The binder covered one face of the molybdopterin synthase sulfur carrier subunit from Aquabacterium, a surface of strands and loops mixing hydrophobic and charged side chains.

Target sequence: MITIRYFASLREKLGDGDALALHELGTPTVGGVREALMARSPLHAEALAARAGIRVSCDHELCDDAHAVTERAEVAFFPPVTGG

Starting binder: MREELRRRAKAVIDRLYDAVVEEDEGEIEEALRELEELKKEFEKIGFTKLSVNLLKEAAKAGPEAAETAVEYMKYVLEQ

This is the structural model for those sequences.
Amino acid sequence: MITIRYFASLREKLGDGDALALHELGTPTVGGVREALMARSPLHAEALAARAGIRVSCDHELCDDAHAVTERAEVAFFPPVTGG
Amino acid sequence: MREELRRRAKAVIDRLYDAVVEEDEGEIEEALRELEELKKEFEKIGFTKLSVNLLKEAAKAGPEAAETAVEYMKYVLEQ
């Protein structure tokens, strides 16, 4: 299972995390994880939309949506940390 | 050794957050400098996931962004 972690305001909205099987992804990437989570509810879709500037990491390294994921990966999402 | 570095990093990260809240630019710069030194010490023992750039960006953006980056980095340090 791919482990999902949410931080800060995302944690307040979505809880501490989620889990996904690798076969639930359209592509085996962080972007695939984001899309699969966005399909779970309108709240997930709004919170995780690319326009929201959400930051991502895989296995505790900051990355982008193109980063590959494995079936045992940990993918984290957190709100933007840049000013705007 | 790693536990000591982790403890020191958390303390400096807390100082950074407090400095951001108080708008103490001198302490912000000092805390970031200490984090760069700690990053080098972590690299010597194979830990490369302390992102000083993330903390620096968040400190410039303000207390809410800093709180987010602090929560994430403390979590990463525990892994």
């Amino acid at each position: 299972m791919i482990t999902i972690r949410y931080f800060a305001s995302l944690r307040e909205k979505l809880g501490d995390g989620d889990a996904l099987a690798l076969h639930e992804l359209g592509t085996p990437t962080v972007g695939g994880v984001r899309e699969a989570l966005m399909a779970r509810s309108p709240l997930h879709a709004e919170a995780l939309a690319a326009r929201a500037g959400i930051r991502v990491s895989c296995d505790h390294e900051l990355c982008d949506d193109a980063h590959a994921v494995t079936e045992r990966a940990e993918v984290a999402f957190f709100p933007p940390v840049t000013g705007g | 050794m790693r536990e000591e570095l982790r403890r020191r990093a958390k303390a400096v990260i807390d100082r950074l957050y407090d400095a951001v809240v108080e708008e103490d630019e001198g302490e912000i710069e000092e805390a970031l400098r200490e984090l760069e030194e700690l990053k080098k010490e972590f690299e010597k023992i194979g830990f490369t996931k302390l992102s000083v750039n993330l903390l620096k960006e968040a400190a410039k953006a303000g207390p809410e962004a800093a709180e987010t980056a602090v929560e994430y980095m403390k979590y990463v340090l525990e892994q």

In the starting model, the binder's third and fourth helices lay across the target's Phe7, Leu62, Phe78 and Val81, bordered by its Arg5, Arg11, Arg55 and Glu74. All structures and effects here were computed rather than measured, with each outcome resting on a score for a predicted interface. Each variant was compared with the baseline, the best design up to then.

## Position 75

The first variant put methionine in place of the binder's Tyr75, which lay against the target's Arg5, Phe7 and Glu74 and hydrogen-bonded to Glu74. It was far inferior by the score, with no reliable binding arrangement predicted. Methionine lacks both the flat ring and the hydroxyl, and either loss could have mattered.

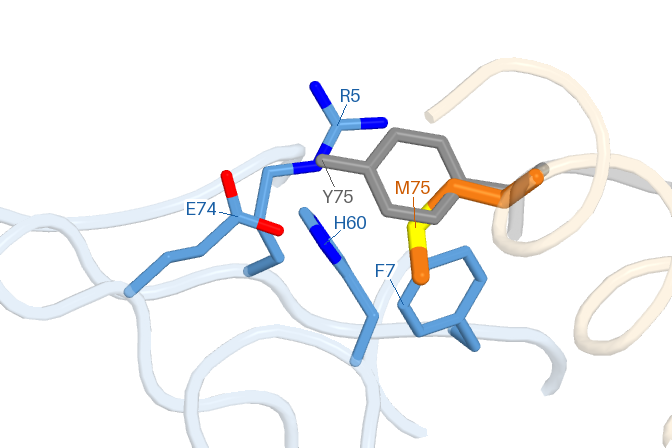
Methionine (orange) in place of Tyr75 (gray), overlaid on the baseline pose, with target Arg5, Phe7, His60 and Glu74 in blue. Throughout, dashed lines are the polar contacts of just the one model drawn; only those that persist from model to model count as bonds in the text.

## Positions 54 and 75

Aspartate went in place of Leu54, which touched the target's Leu62, Phe78 and Val81, and histidine in place of Tyr75. The pair was expected to reduce affinity greatly, and the binder could not be placed confidently. Burying a charge is costly, and histidine has less reach than tyrosine, so either could have been responsible.

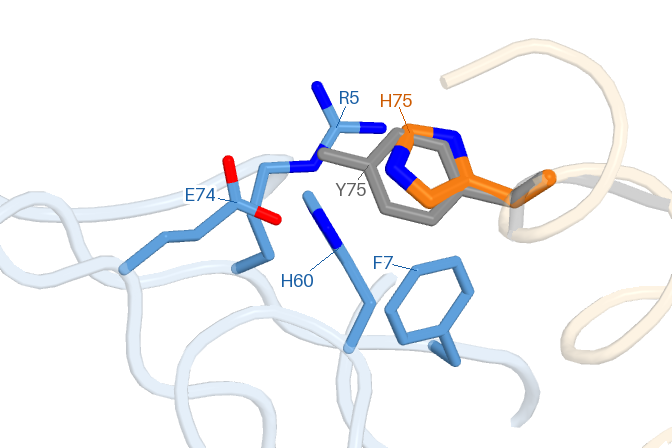
Histidine in place of Tyr75, overlaid on the baseline pose, with target Arg5, Phe7, His60 and Glu74.

## Position 69

Serine in place of Ala69, which only grazed the target's Val81, was inferior by the score and left the complex uncertain. So faint a contact hardly explains this, though serine may have weakened the fourth helix.

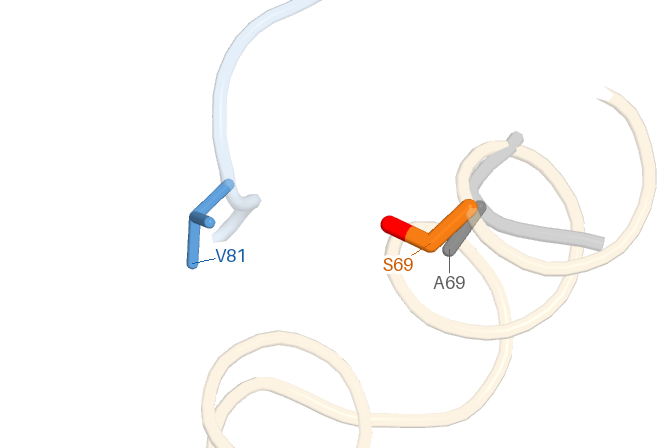
Serine in place of Ala69, with target Val81.

## Positions 51, 61 and 74

This variant had asparagine in place of Ser51, glycine in place of Ala61 and serine in place of Lys74. Ser51 brushed the target's Leu62, Ala61 rested on its Thr82, and Lys74 had no steady partner. The combination was expected to enhance affinity and became the baseline. Asn51 still brushed Leu62, Gly61 skimmed the target's Val81, Thr82 and Gly83, and the binder's Tyr72 lost contact with Leu62. These shifts neither explain the gain nor single out a substitution.

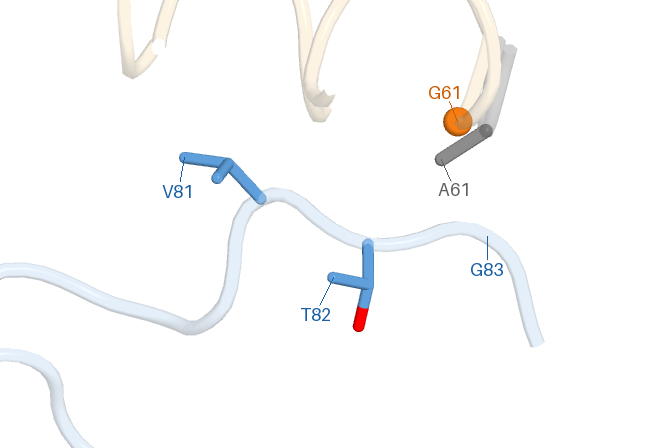
Glycine in place of Ala61, with target Val81, Thr82 and Gly83.

## Position 57

Lysine in place of Glu57, the salt-bridge partner of the target's Arg55, was expected to reduce affinity. Lys57 leaned on the target's Thr82, but the bridge was gone, and the binder's Leu54 lost contact with the target's Leu62 and Phe78. Reversing the charge beside Arg55 probably cost more than the binder's Tyr75 recovered through a new hydrogen bond to the target's His60.

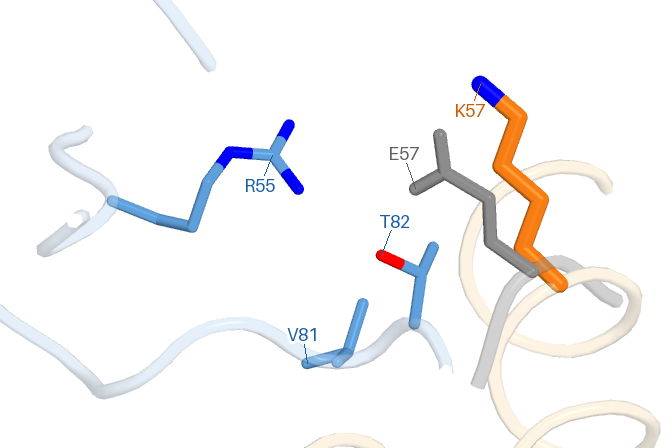
Lysine in place of Glu57, with target Arg55, Val81 and Thr82.

## Positions 49 and 79

Glutamate came in place of Lys49, and arginine in place of Gln79. Both original residues touched the target's His60, and Lys49 also met its Glu61 and hydrogen-bonded to its Asp59 backbone. By the score, the variant was far inferior. Both replacements still touched His60, but Glu49 lacked the hydrogen bond and brought negative charge close to Glu61. Repulsion is a plausible cause, although Arg79 may have contributed.

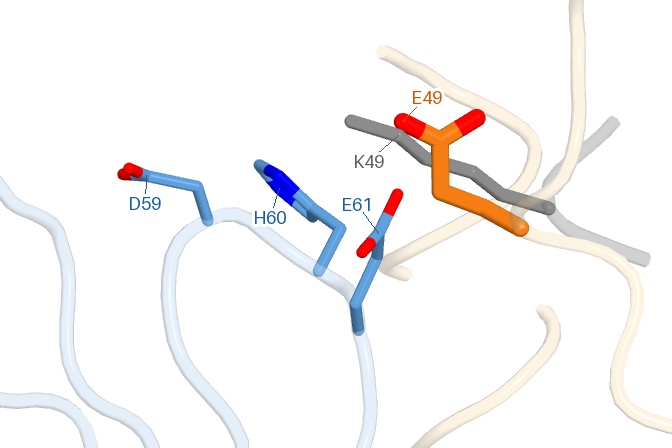
Glutamate in place of Lys49, with target Asp59, His60 and Glu61.

## Position 72

The binder's Tyr72 sat against the target's Phe7 and Phe78 and hydrogen-bonded to its Ser57. Glutamate in place of Tyr72 was expected to reduce affinity sharply, and no dependable complex emerged. A carboxylate would probably fill this aromatic site poorly and be costly to strip of water.

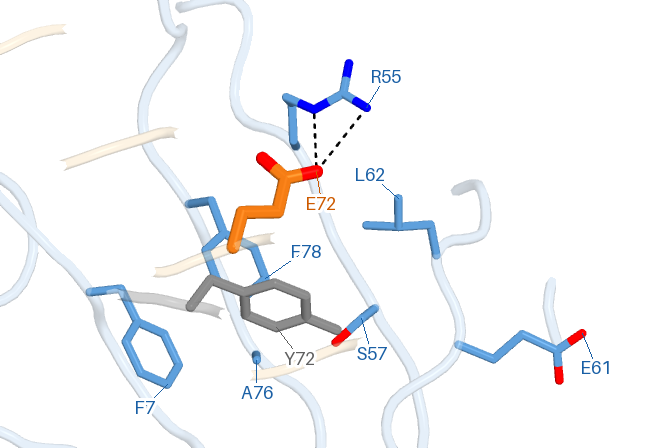
Glutamate in place of Tyr72, with target residues including Phe7, Ser57 and Phe78.

## Position 1

Serine in place of Met1, which had no lasting contact with the target, was superior by the score and was carried forward. Ser1 made no steady contact either, so the interface offers no explanation.

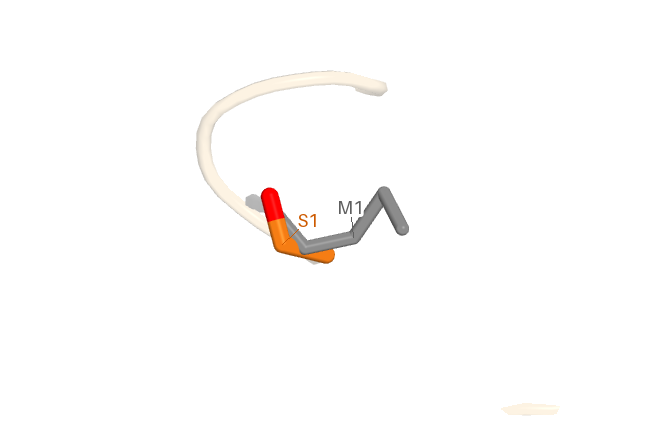
Serine in place of Met1, with no target residue close enough to draw.

## Positions 17 and 65

Arginine went in place of Tyr17, which had no regular target partner, and glycine in place of Ala65, which touched the target's Val81. Together they were expected to enhance affinity, and both joined the baseline. Arg17 also lacked a partner, while Gly65 barely reached Val81. A smaller residue may have eased a close approach, but the two effects were never separated.

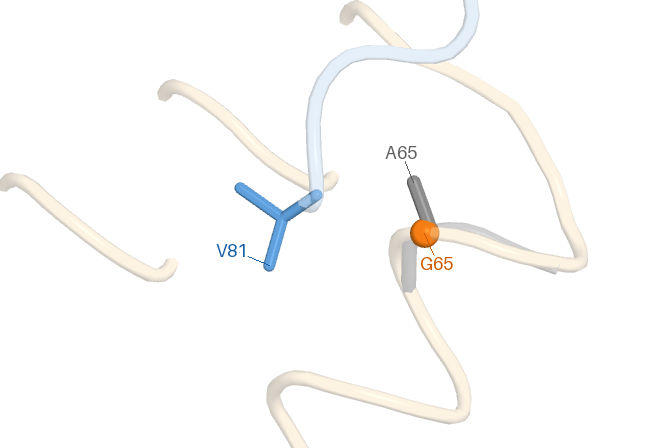
Glycine in place of Ala65, with target Val81.

## Positions 14, 66 and 68

This variant carried alanine in place of Asp14, valine in place of Ala66 and isoleucine in place of Thr68. Only Thr68 had steady target contacts, with Ala8, Phe78, Pro79 and Val81. Predicted affinity was essentially unchanged, and the baseline stayed. Ile68 kept the same neighbours, suggesting that either branched side chain fitted. The binder's Tyr75 traded a hydrogen bond to the target's Arg5 for one to His60, and its Tyr72 regained the target's Leu62.

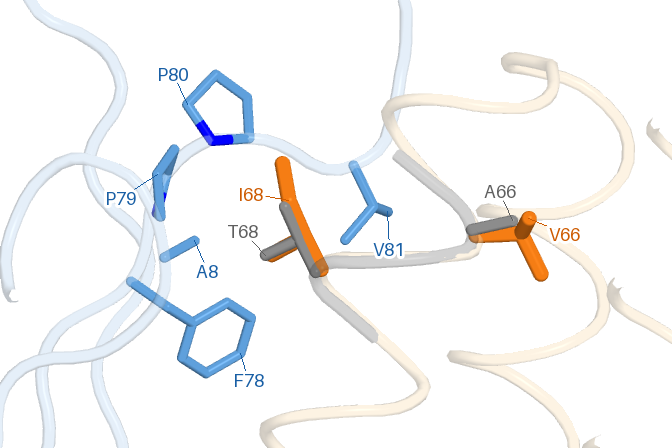
Isoleucine in place of Thr68 and valine in place of Ala66, with target Ala8, Phe78, Pro79, Pro80 and Val81.

## Positions 57, 72 and 79

Tyrosine in place of Glu57, leucine in place of Tyr72 and asparagine in place of Gln79 altered the residues facing the target's Arg55, two phenylalanines and His60, respectively. The result was far inferior by the score, with no trustworthy placement. Tyr57 could not form a salt bridge and Leu72 could not hydrogen-bond to the target's Ser57, but the blame cannot be divided.

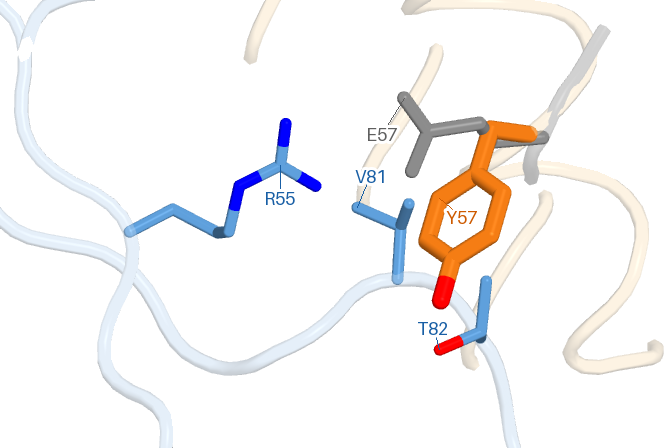
Tyrosine in place of Glu57, overlaid on the baseline pose, with target Arg55, Val81 and Thr82.

## Position 58

Ala58 rested on the target's Val81. A large reduction in affinity was expected with proline in place of Ala58, and the binder's position became uncertain. Proline lacks the backbone hydrogen that helices use for bonding, so it probably distorted the third helix.

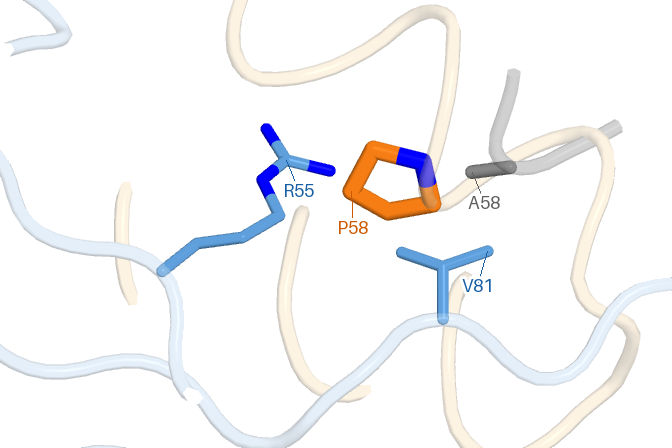
Proline in place of Ala58, with target Arg55 and Val81.

## Positions 57, 58 and 71

Glutamine went in place of Glu57, leucine in place of Ala58 and phenylalanine in place of Glu71. Besides the contacts with the target's Arg55 and Val81, this involved Glu71's salt bridge to its Arg11, hydrogen bond to its Ala8 backbone and contact with its Phe7. The variant was far inferior by the score and gave no convincing complex. Losing both bridging carboxylates seems a likely cause, though Leu58 may also have crowded Val81.

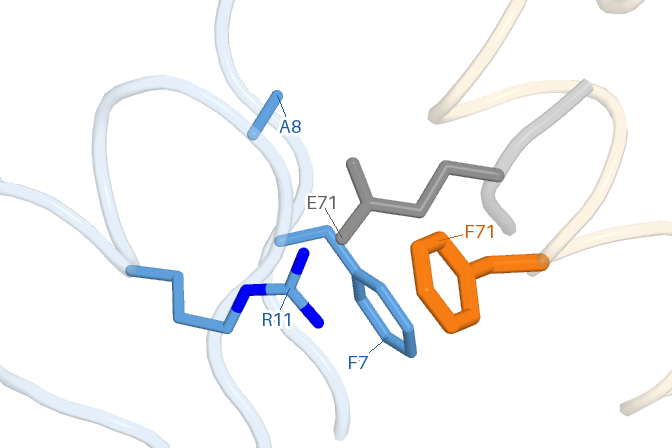
Phenylalanine in place of Glu71, with target Phe7, Ala8 and Arg11.

## Positions 54, 57 and 76

Valine in place of Leu54 and alanine in place of Val76 shortened side chains touching the target's hydrophobic patch and His60, respectively, while proline in place of Glu57 removed the partner of its Arg55. This was expected to reduce affinity greatly, and no arrangement was well supported. Looser packing, a missing charge and a disturbed helix could each have contributed.

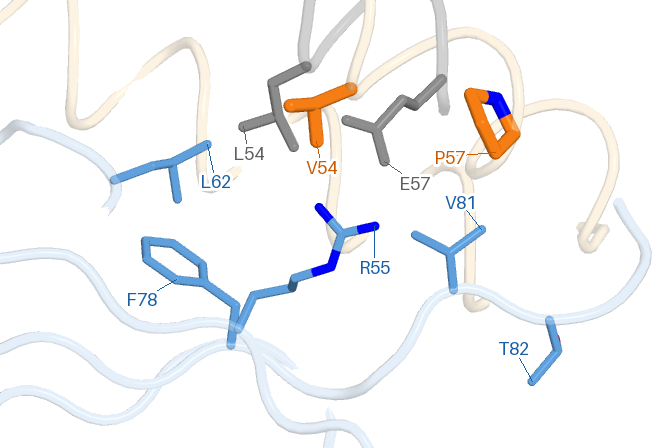
Valine in place of Leu54 and proline in place of Glu57, with target Arg55, Leu62, Phe78, Val81 and Thr82.

## Position 23

Glycine in place of Glu23, a loop residue without steady target contact, was about level by the score and was not kept. Gly23 likewise had no partner, consistent with a position outside the interface.

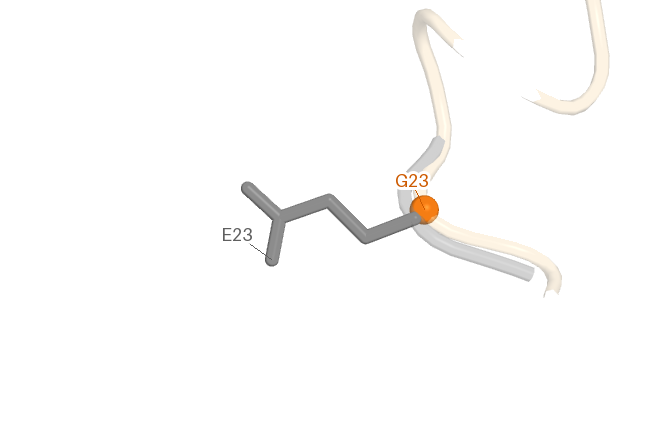
Glycine in place of Glu23, with no target residue close enough to draw.

## Position 65

Tryptophan in place of Gly65, which just reached the target's Val81, proved far inferior by the score. No confident complex was predicted, probably because a space that accepted alanine or glycine could not hold so large a ring.

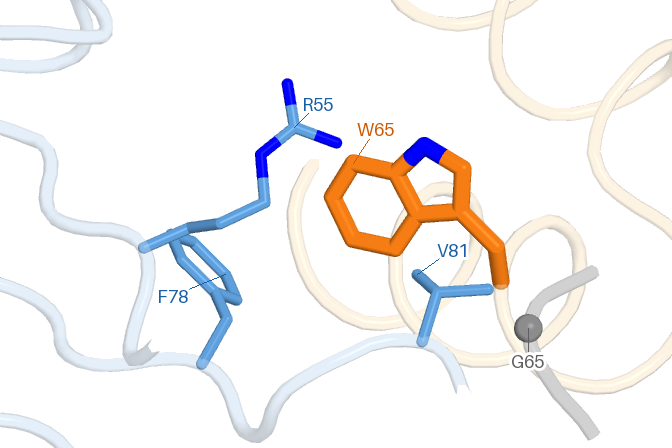
Tryptophan in place of Gly65, with target Arg55, Phe78 and Val81.

## Positions 72 and 79

Arginine went in place of Tyr72, beside the target's Phe7, Ser57 and Phe78, and asparagine in place of Gln79, beside its His60. Affinity was expected to fall steeply, and the binding geometry was unresolved. Like the glutamate and leucine variants, this one was consistent with a need for tyrosine's ring and hydroxyl, though Asn79 was never tested alone.

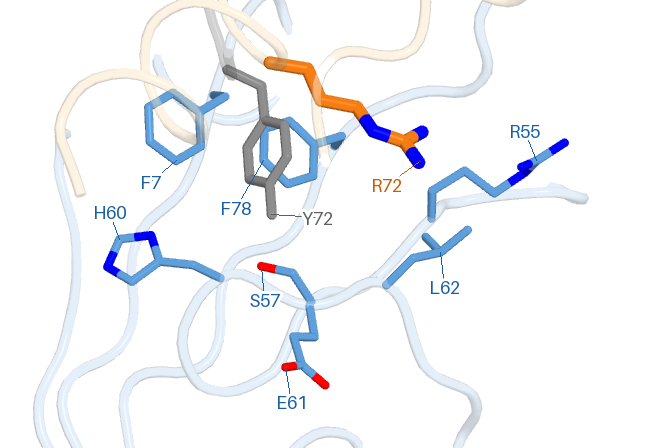
Arginine in place of Tyr72, with target residues including Phe7, Ser57, His60 and Phe78.

## What the predictions favor

The best design carried Ser1, Arg17, Asn51, Gly61, Gly65 and Ser74. It had a confidently predicted interface and was far superior to the start by the score.

Final binder: SREELRRRAKAVIDRLRDAVVEEDEGEIEEALRELEELKKEFEKIGFTKLNVNLLKEAAKGGPEGAETAVEYMSYVLEQ

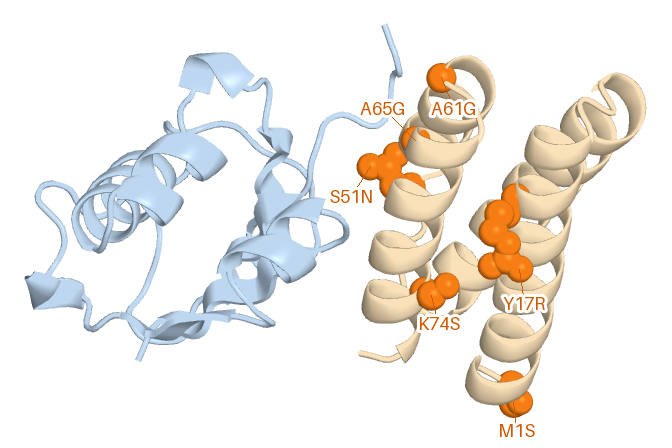
The final complex, with the target pale blue, the binder pale orange and the changed side chains as orange spheres.

The gains came from the margins of the interface or beyond, while its main residues stayed. The predictions favored binder tyrosines at 72, against the target's two phenylalanines and Ser57, and at 75, against its Arg5, Phe7 and Glu74. Leu54 and threonine or isoleucine at 68 covered the hydrophobic patch, while Val76 and Gln79 met the target's His60. The favored charges complemented the target: Glu57 for its Arg55, Glu71 for its Arg11 and Lys49 for its acidic loop. Evidence for positions 49, 54, 68, 71, 76 and 79 came only from combined substitutions.

Near the target's Val81, the predictions favored small binder residues, with alanine at 58 and 69 and glycine at 61 and 65. They argued against bulk at 65, proline in the third helix, charges on the hydrophobic patch and like charges facing each other at its rim.